Mutations in a nanobody directed at a cyanobacterial HepT-like protein

The starting design was a 117-residue nanobody that sat against a partly helical, partly looped surface of a HepT-like domain-containing protein from Cyanophyceae. All structures and binding outcomes described here were computed, and none was measured. Residues are numbered sequentially along each chain rather than by an antibody scheme.

Target sequence: MKIVLDQIDSIPEIASSPALASYINDFYKGCERISEVVAVTLDESLPQGKNWHQLLLNQVANTGDDRPPLWSQSLFLELDQYRKFRHLVLHTYSVDLDAKRVQELAYNLEPVFLKIKEDIVIFNAWLADASFQE

Starting nanobody: DVQLVESGGGVVQPGGSLRLSCVASGYSISNARVGWYRQAPGKEREKVAHIAKSNSTKYADSAKGRFTISRDESKNTVYLQMNSLRPEDTAAYYCRAVDLLILEAYWGQGTLVTVSS

The two are predicted to dock like this:
Amino acid sequence: MKIVLDQIDSIPEIASSPALASYINDFYKGCERISEVVAVTLDESLPQGKNWHQLLLNQVANTGDDRPPLWSQSLFLELDQYRKFRHLVLHTYSVDLDAKRVQELAYNLEPVFLKIKEDIVIFNAWLADASFQE
Amino acid sequence: DVQLVESGGGVVQPGGSLRLSCVASGYSISNARVGWYRQAPGKEREKVAHIAKSNSTKYADSAKGRFTISRDESKNTVYLQMNSLRPEDTAAYYCRAVDLLILEAYWGQGTLVTVSS
Repeated sequence: MKIVLDQIDSIPEIASSPALASYINDFYKGCERISEVVAVTLDESLPQGKNWHQLLLNQVANTGDDRPPLWSQSLFLELDQYRKFRHLVLHTYSVDLDAKRVQELAYNLEPVFLKIKEDIVIFNAWLADASFQE
Repeated sequence: DVQLVESGGGVVQPGGSLRLSCVASGYSISNARVGWYRQAPGKEREKVAHIAKSNSTKYADSAKGRFTISRDESKNTVYLQMNSLRPEDTAAYYCRAVDLLILEAYWGQGTLVTVSS
């Protein structure tokens, strides 16, 4: 997963909000693809219906059958903010996004990404050595 | 090229036993989480049992006390010992292996178990 936070800060303000919104959307979509792989492969269950994005994030942030959470609870709370933003962008035709909110989410991308890497390291350690989970 | 091949299915009377085998090739089951699943006609596929990389086991309520899943790493094989079989156990049985190193799942083609008098 790739983050370009220094480049985000250098984007001209007039062009920043649409470009930042696109980066935020793609950032969350990447996290969601990881969540889908875990759900399909380990849980053998992928949520359906109009709320499936919320249900998927909740599913992988909880202990599954014979697996730990993919995302820690603290990271889940952060990711849920990005999910909600992506939902707003996808389900409104208004491009009058709150520029302050967009910039806040973009500013927090690097700390959230570092936390994602930490949680993925822990999850990958479990994958490699499931014998220690008991 | 990963393959899973189930065998050991057949026709058996109620109360009888069968031992299913799932032989893996192109992939080592020592790094796998492996499960047995079944699908009766007109029903959804359901998990019967699984064995984790640690060899910890879990069973569906319908299988507890009657079925035993085990692993033989020297033969790259996972077994399902099914005892005290009932007509309700009639189904196609499939094994599914998850390669925990790459997080990919593989299915076998299935073996048919029929429990009838």

The nanobody's CDR3 supplied the nonpolar contacts: Val98 rested on target Thr41, Leu100 on Leu127, and Leu103 on Val37, Thr41 and Leu42. Arg96, in the same loop, formed a salt bridge with target Glu44 and a hydrogen bond to the Thr41 backbone, while framework Tyr37 also hydrogen-bonded to Glu44. Target Asp66 made a salt bridge with Arg33 of CDR1 and a hydrogen bond with His50 of CDR2. Elsewhere in CDR2, Lys58 paired with target Asp65, and Lys53 hydrogen-bonded to the backbone of target Ala128. Each variant was made from, and compared with, the best design so far, called the incumbent.

The first variant put tyrosine in place of Lys58 and valine in place of Leu100, and it was predicted to diminish binding. The nanobody could no longer be placed reliably on the target. Tyrosine lacks the charge that paired Lys58 with target Asp65, and valine has less reach than the leucine that met target Leu127. Either change could have been responsible.

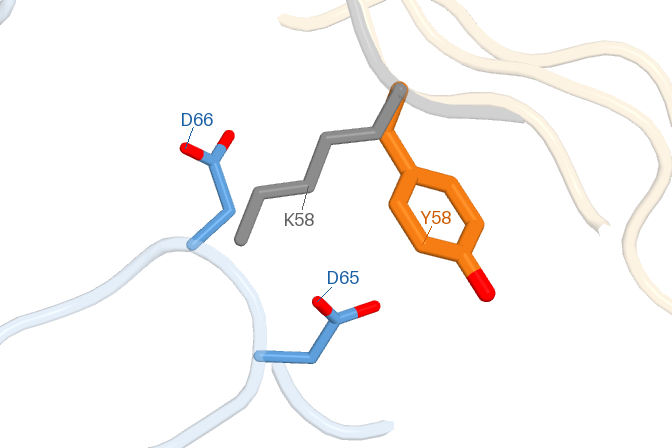
Tyrosine in place of Lys58, overlaid on the earlier pose near target Asp65 and Asp66, with the old side chain gray, the new one orange and target residues blue. Dashes in these pictures mark polar contacts in a single prediction; the description keeps to bonds found in a majority of the models.

Histidine in place of Arg96, with asparagine in place of Leu103, gave a predicted loss. No dependable binding arrangement emerged. Histidine is shorter than arginine and mostly neutral, making it a poor partner for target Glu44, while asparagine brought a polar amide to the largely nonpolar patch of target Val37, Thr41 and Leu42.

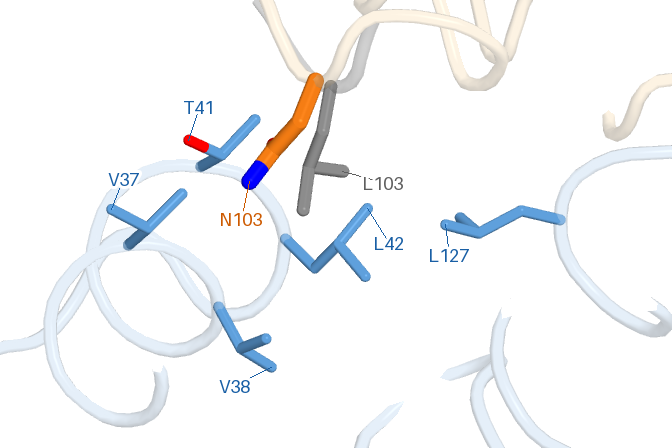
Asparagine in place of Leu103, overlaid on the earlier pose beside target Val37, Thr41 and Leu42.

Proline in place of Leu100 and isoleucine in place of Leu103 were together predicted to diminish binding. The position of the nanobody became uncertain. Both side chains stayed nonpolar, so shape may have mattered: proline restricts the backbone and offers less reach toward target Leu127, and isoleucine branches closer to the backbone than leucine does.

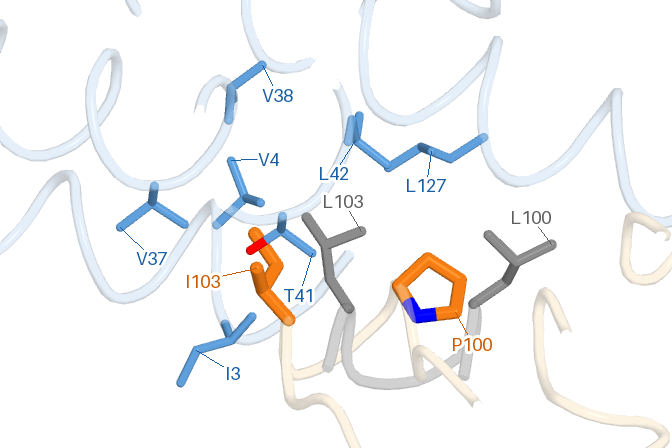
Proline in place of Leu100 and isoleucine in place of Leu103, with target Val37, Thr41, Leu42 and Leu127.

Glutamate in place of Ala52 left predicted binding about the same. The alanine in CDR2 had only grazed target Asp66, and the glutamate brought a second negative charge close to it. Nanobody Arg33 meanwhile gained a hydrogen bond to the Asp66 backbone, which may have offset any repulsion. The incumbent was retained.

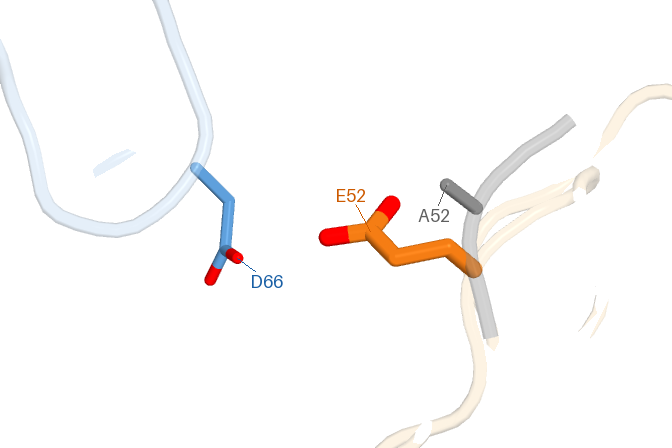
Glutamate in place of Ala52, with target Asp66.

With arginine in place of Asn31, predicted binding was essentially unchanged. Neither side chain at this CDR1 position held a consistent contact with the target, so the added length and charge apparently found no partner. The mutation was not kept.

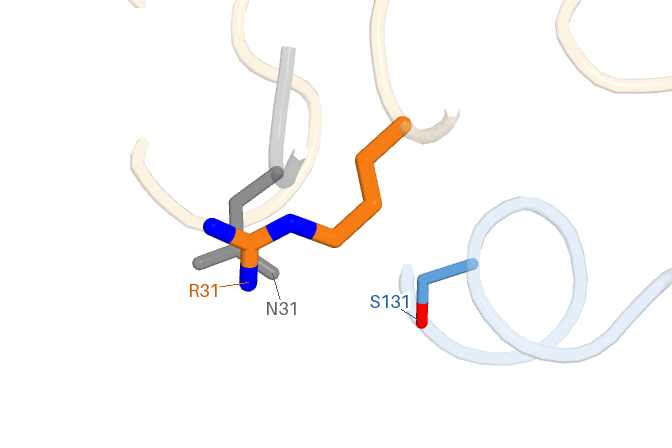
Arginine in place of Asn31, with target Ser131.

Asparagine in place of Arg96, combined with methionine in place of Leu100, produced a predicted loss. The complex had no trustworthy arrangement. Methionine is a flexible, nonpolar substitute that might still reach target Leu127, but the short, neutral asparagine cannot form a salt bridge with target Glu44. It was the likelier cause, although the two effects were not separated.

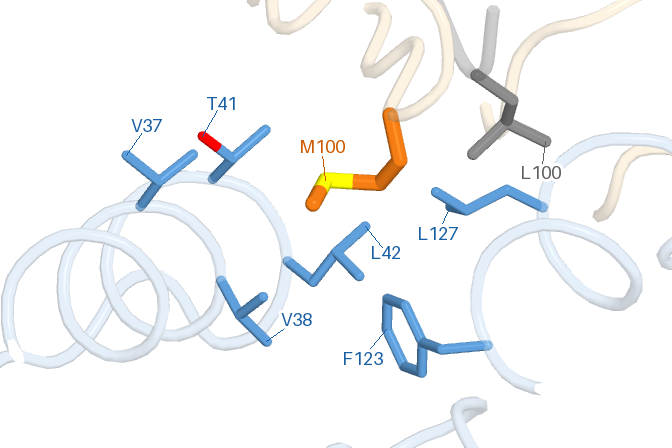
Methionine in place of Leu100, overlaid on the earlier pose with target Leu42, Phe123 and Leu127.

The next variant carried phenylalanine in place of Ser54, tyrosine in place of Arg96 and isoleucine in place of Leu103, and was predicted to diminish binding. Its docking was unresolved. It added a bulky ring where serine had lightly brushed target Ala130 and Ser131, removed the charge facing Glu44, and reshaped the side chain against Val37, Thr41 and Leu42. No single mutation could be blamed.

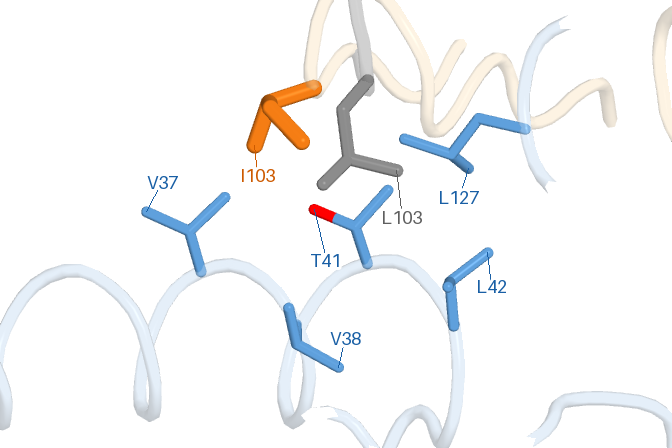
Isoleucine in place of Leu103, overlaid on the earlier pose beside target Val37, Thr41 and Leu42.

Lysine in place of Arg96, on its own, brought a predicted loss. Although the positive charge was preserved, the nanobody had no reliable placement. Arginine's broad, flat guanidinium group can donate hydrogen bonds in several directions, and here it had engaged both target Glu44 and the Thr41 backbone. Lysine's compact amino group probably could not do both.

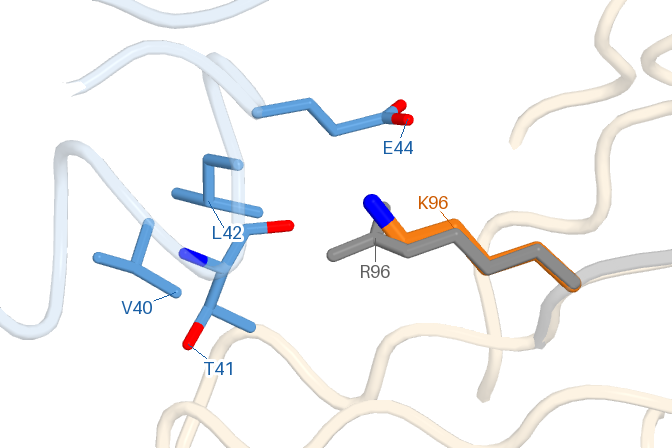
Lysine in place of Arg96, overlaid on the earlier pose near target Thr41 and Glu44.

Threonine in place of Val98 and isoleucine in place of Leu100 were predicted to diminish binding. These conservative mutations left the interface undefined. Threonine put a hydroxyl where valine had lain against target Thr41, and isoleucine altered the branching next to target Leu127. The result suggested that at least one of these positions was sensitive to small changes.

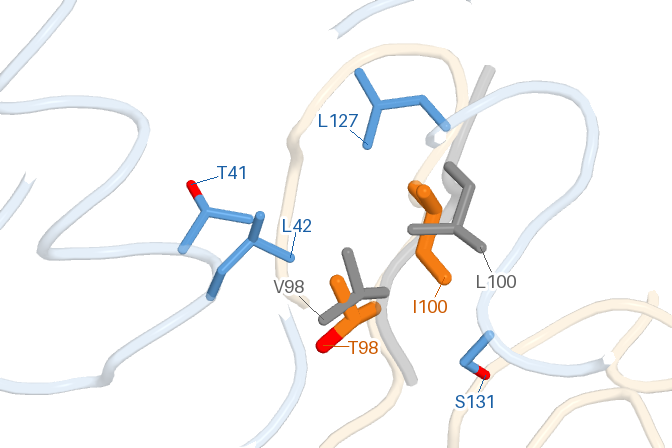
Threonine in place of Val98 and isoleucine in place of Leu100, with target Thr41, Leu42, Leu127 and Ser131.

A predicted loss followed when glycine was put in place of Arg96. No credible complex was obtained. Removing the side chain eliminated the groups that had bonded to target Glu44 and Thr41, and may also have loosened CDR3. Together with the lysine result, this pointed to a specific need for arginine.

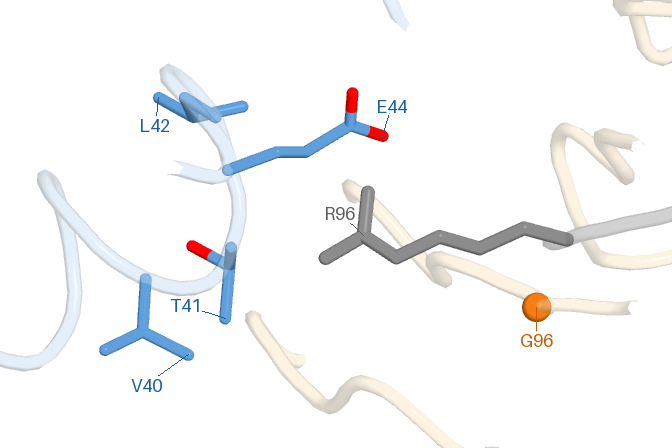
Glycine in place of Arg96, with target Val40, Thr41, Leu42 and Glu44.

Arginine in place of Asn31, proline in place of Lys53 and arginine in place of Glu104 gave a predicted gain, and this variant became the incumbent. The nanobody shifted on the target. Arg31 now made a backbone hydrogen bond to target Ser131 and lay against Phe132. Pro53 nestled against target Ala130 and Ser131, replacing the lysine's hydrogen bond to Ala128. Nanobody Leu100 moved from target Leu127 to Ala130 and Ser131, and Leu101 also reached Ser131. Position 104 only skimmed target Thr41, before and after. Since Arg31 alone had made no difference, the gain probably required one or both of the other mutations, perhaps through a closer fit to the target's C-terminal stretch.

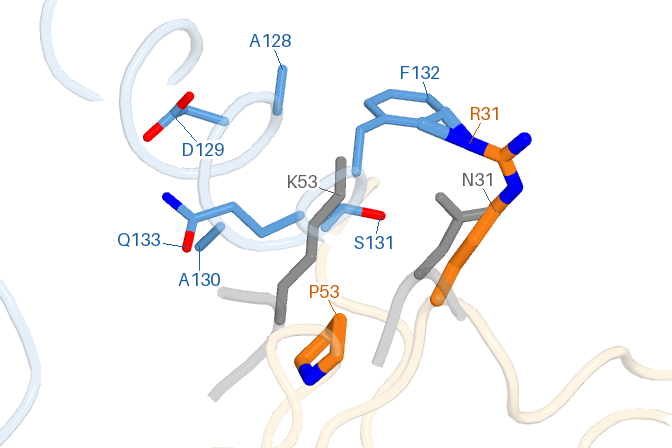
Arginine in place of Asn31 and proline in place of Lys53, with target Ala128 through Gln133.

Arginine in place of Asp99 was predicted to boost binding and was carried forward. Neither residue at this CDR3 position made a lasting target contact, though nearby Leu101 exchanged its packing against target Ser131 for a backbone hydrogen bond to it. The effect was presumably indirect, arising from loop conformation or from a more positive charge near an acidic site.

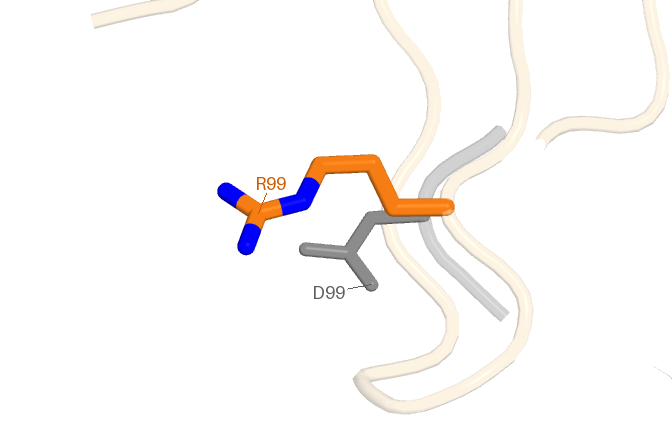
Arginine in place of Asp99, with no target residue near enough to be drawn.

Threonine in place of Ser28 and glycine in place of Ser30 resulted in a predicted loss. Neither CDR1 serine had held the target, and of the replacements only Gly30 made a faint contact, with target Glu134. Other contacts rearranged: Arg31 moved from target Phe132 to Gln133, Ser54 lost Gln133, and Leu101 lost its hydrogen bond to Ser131. A new salt bridge from Arg33 to target Glu44 and renewed contact between Leu100 and target Leu127 evidently did not compensate. Glycine's flexibility may have unsettled the loop.

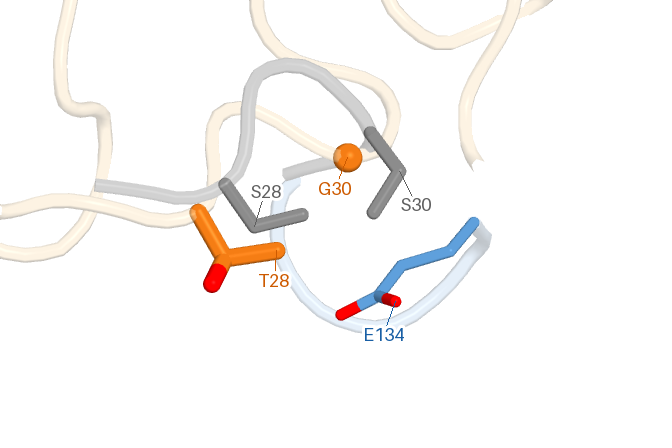
Threonine in place of Ser28 and glycine in place of Ser30, with target Glu134.

Histidine in place of Leu100, with glutamine in place of Arg104, was predicted to diminish binding. The more polar histidine lay against target Leu127, whereas leucine had met Ala130, and position 104 remained marginal to target Thr41. Leu101 lost both its contact with target Ala128 and its hydrogen bond to Ser131, and Ser54 lost Gln133. A looser hold on the C-terminal stretch was a plausible cause, but the removal of a positive charge may also have contributed.

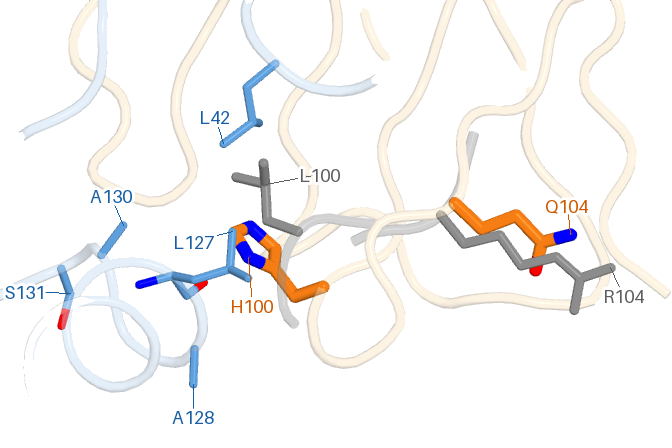
Histidine in place of Leu100 and glutamine in place of Arg104, with target Leu42, Leu127, Ala128, Ala130 and Ser131.

Leucine in place of Ala32 and glutamate in place of Ala52 yielded a predicted gain, making a new incumbent. The contacts did not explain it. Leu32 had no regular target contact, Glu52 sat near the like charge of target Asp66, and hydrogen bonds were lost from Arg33 to target Leu42, His50 to Asp66 and Leu101 to Ser131. Leu32 may have supported CDR1 from within, but it was never tested alone, and the earlier neutral result for Glu52 came from a different background.

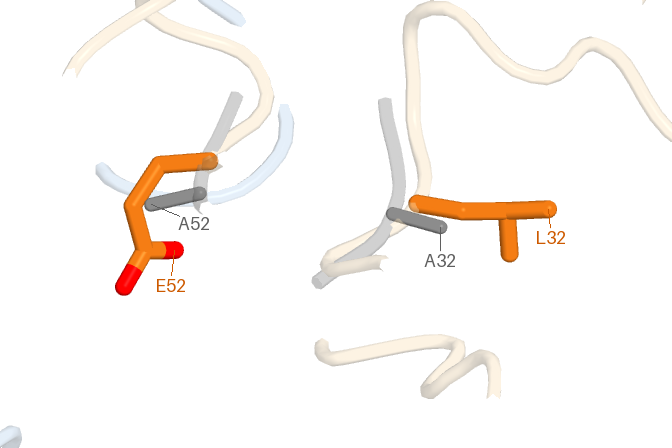
Leucine in place of Ala32 and glutamate in place of Ala52, with no target residue near enough to be drawn.

Lysine in place of His50 and valine in place of Leu103 were predicted to boost binding, and both were kept. His50 had by then retained only slight contact with target Asp66, whereas Lys50 formed a salt bridge with it and may also have tempered the charge of neighboring Glu52. Val103 preserved the leucine's contacts with target Val37, Thr41, Leu42 and Leu127, but lost a backbone hydrogen bond to Thr41. The salt bridge was the more evident explanation, although neither mutation was isolated.

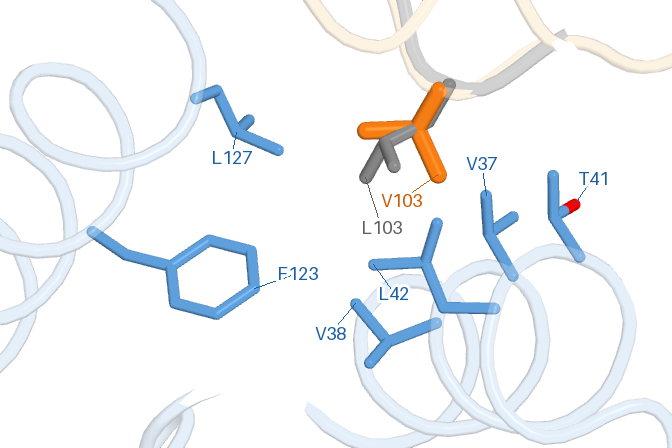
Valine in place of Leu103, with target Val37, Thr41, Leu42 and Leu127.

This last variant was the best overall, with a confidently modelled interface and a large predicted gain over the starting design. It carried Arg31, Leu32, Lys50, Glu52, Pro53, Arg99, Val103 and Arg104.

Final nanobody: DVQLVESGGGVVQPGGSLRLSCVASGYSISRLRVGWYRQAPGKEREKVAKIEPSNSTKYADSAKGRFTISRDESKNTVYLQMNSLRPEDTAAYYCRAVRLLIVRAYWGQGTLVTVSS

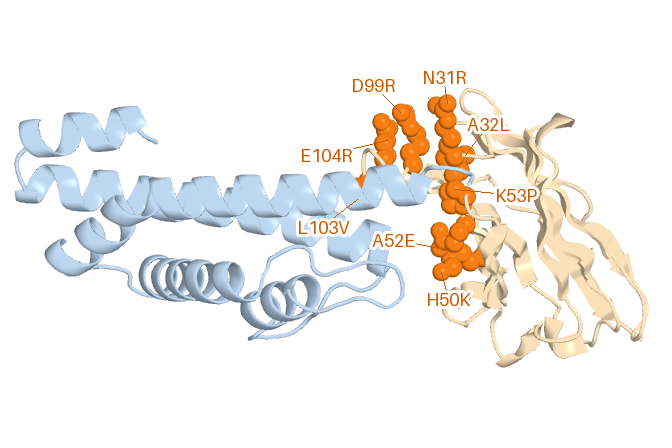
The final complex, with the target pale blue, the nanobody pale orange and side chains that differ from the start shown as orange spheres.

Overall, the predictions favored a binder that met the target's acidic loop residues with positive side chains and its helices with nonpolar ones. The clearest requirement was nanobody Arg96, which engaged target Glu44 and the Thr41 backbone, with Tyr37 and framework Lys47 also holding Glu44. Target Asp66 was served by a salt bridge from Lys50 and a hydrogen bond from Arg33 to its backbone. The helical patch of target Val37, Thr41, Leu42 and Leu127 suited valine or leucine at position 103, while Leu100, Leu101 and Pro53 covered target Ala130, Ala128 and Ser131, respectively. Arginine was also favored over aspartate at position 99, despite making no steady contact.

The predictions argued most firmly against replacing Arg96, even with lysine. Every variant that altered Leu100 also fared worse, as did those with asparagine or isoleucine at 103, tyrosine at 58, threonine at 98, or threonine at 28 with glycine at 30. Those mutations always came in combinations, so the case against each was less certain.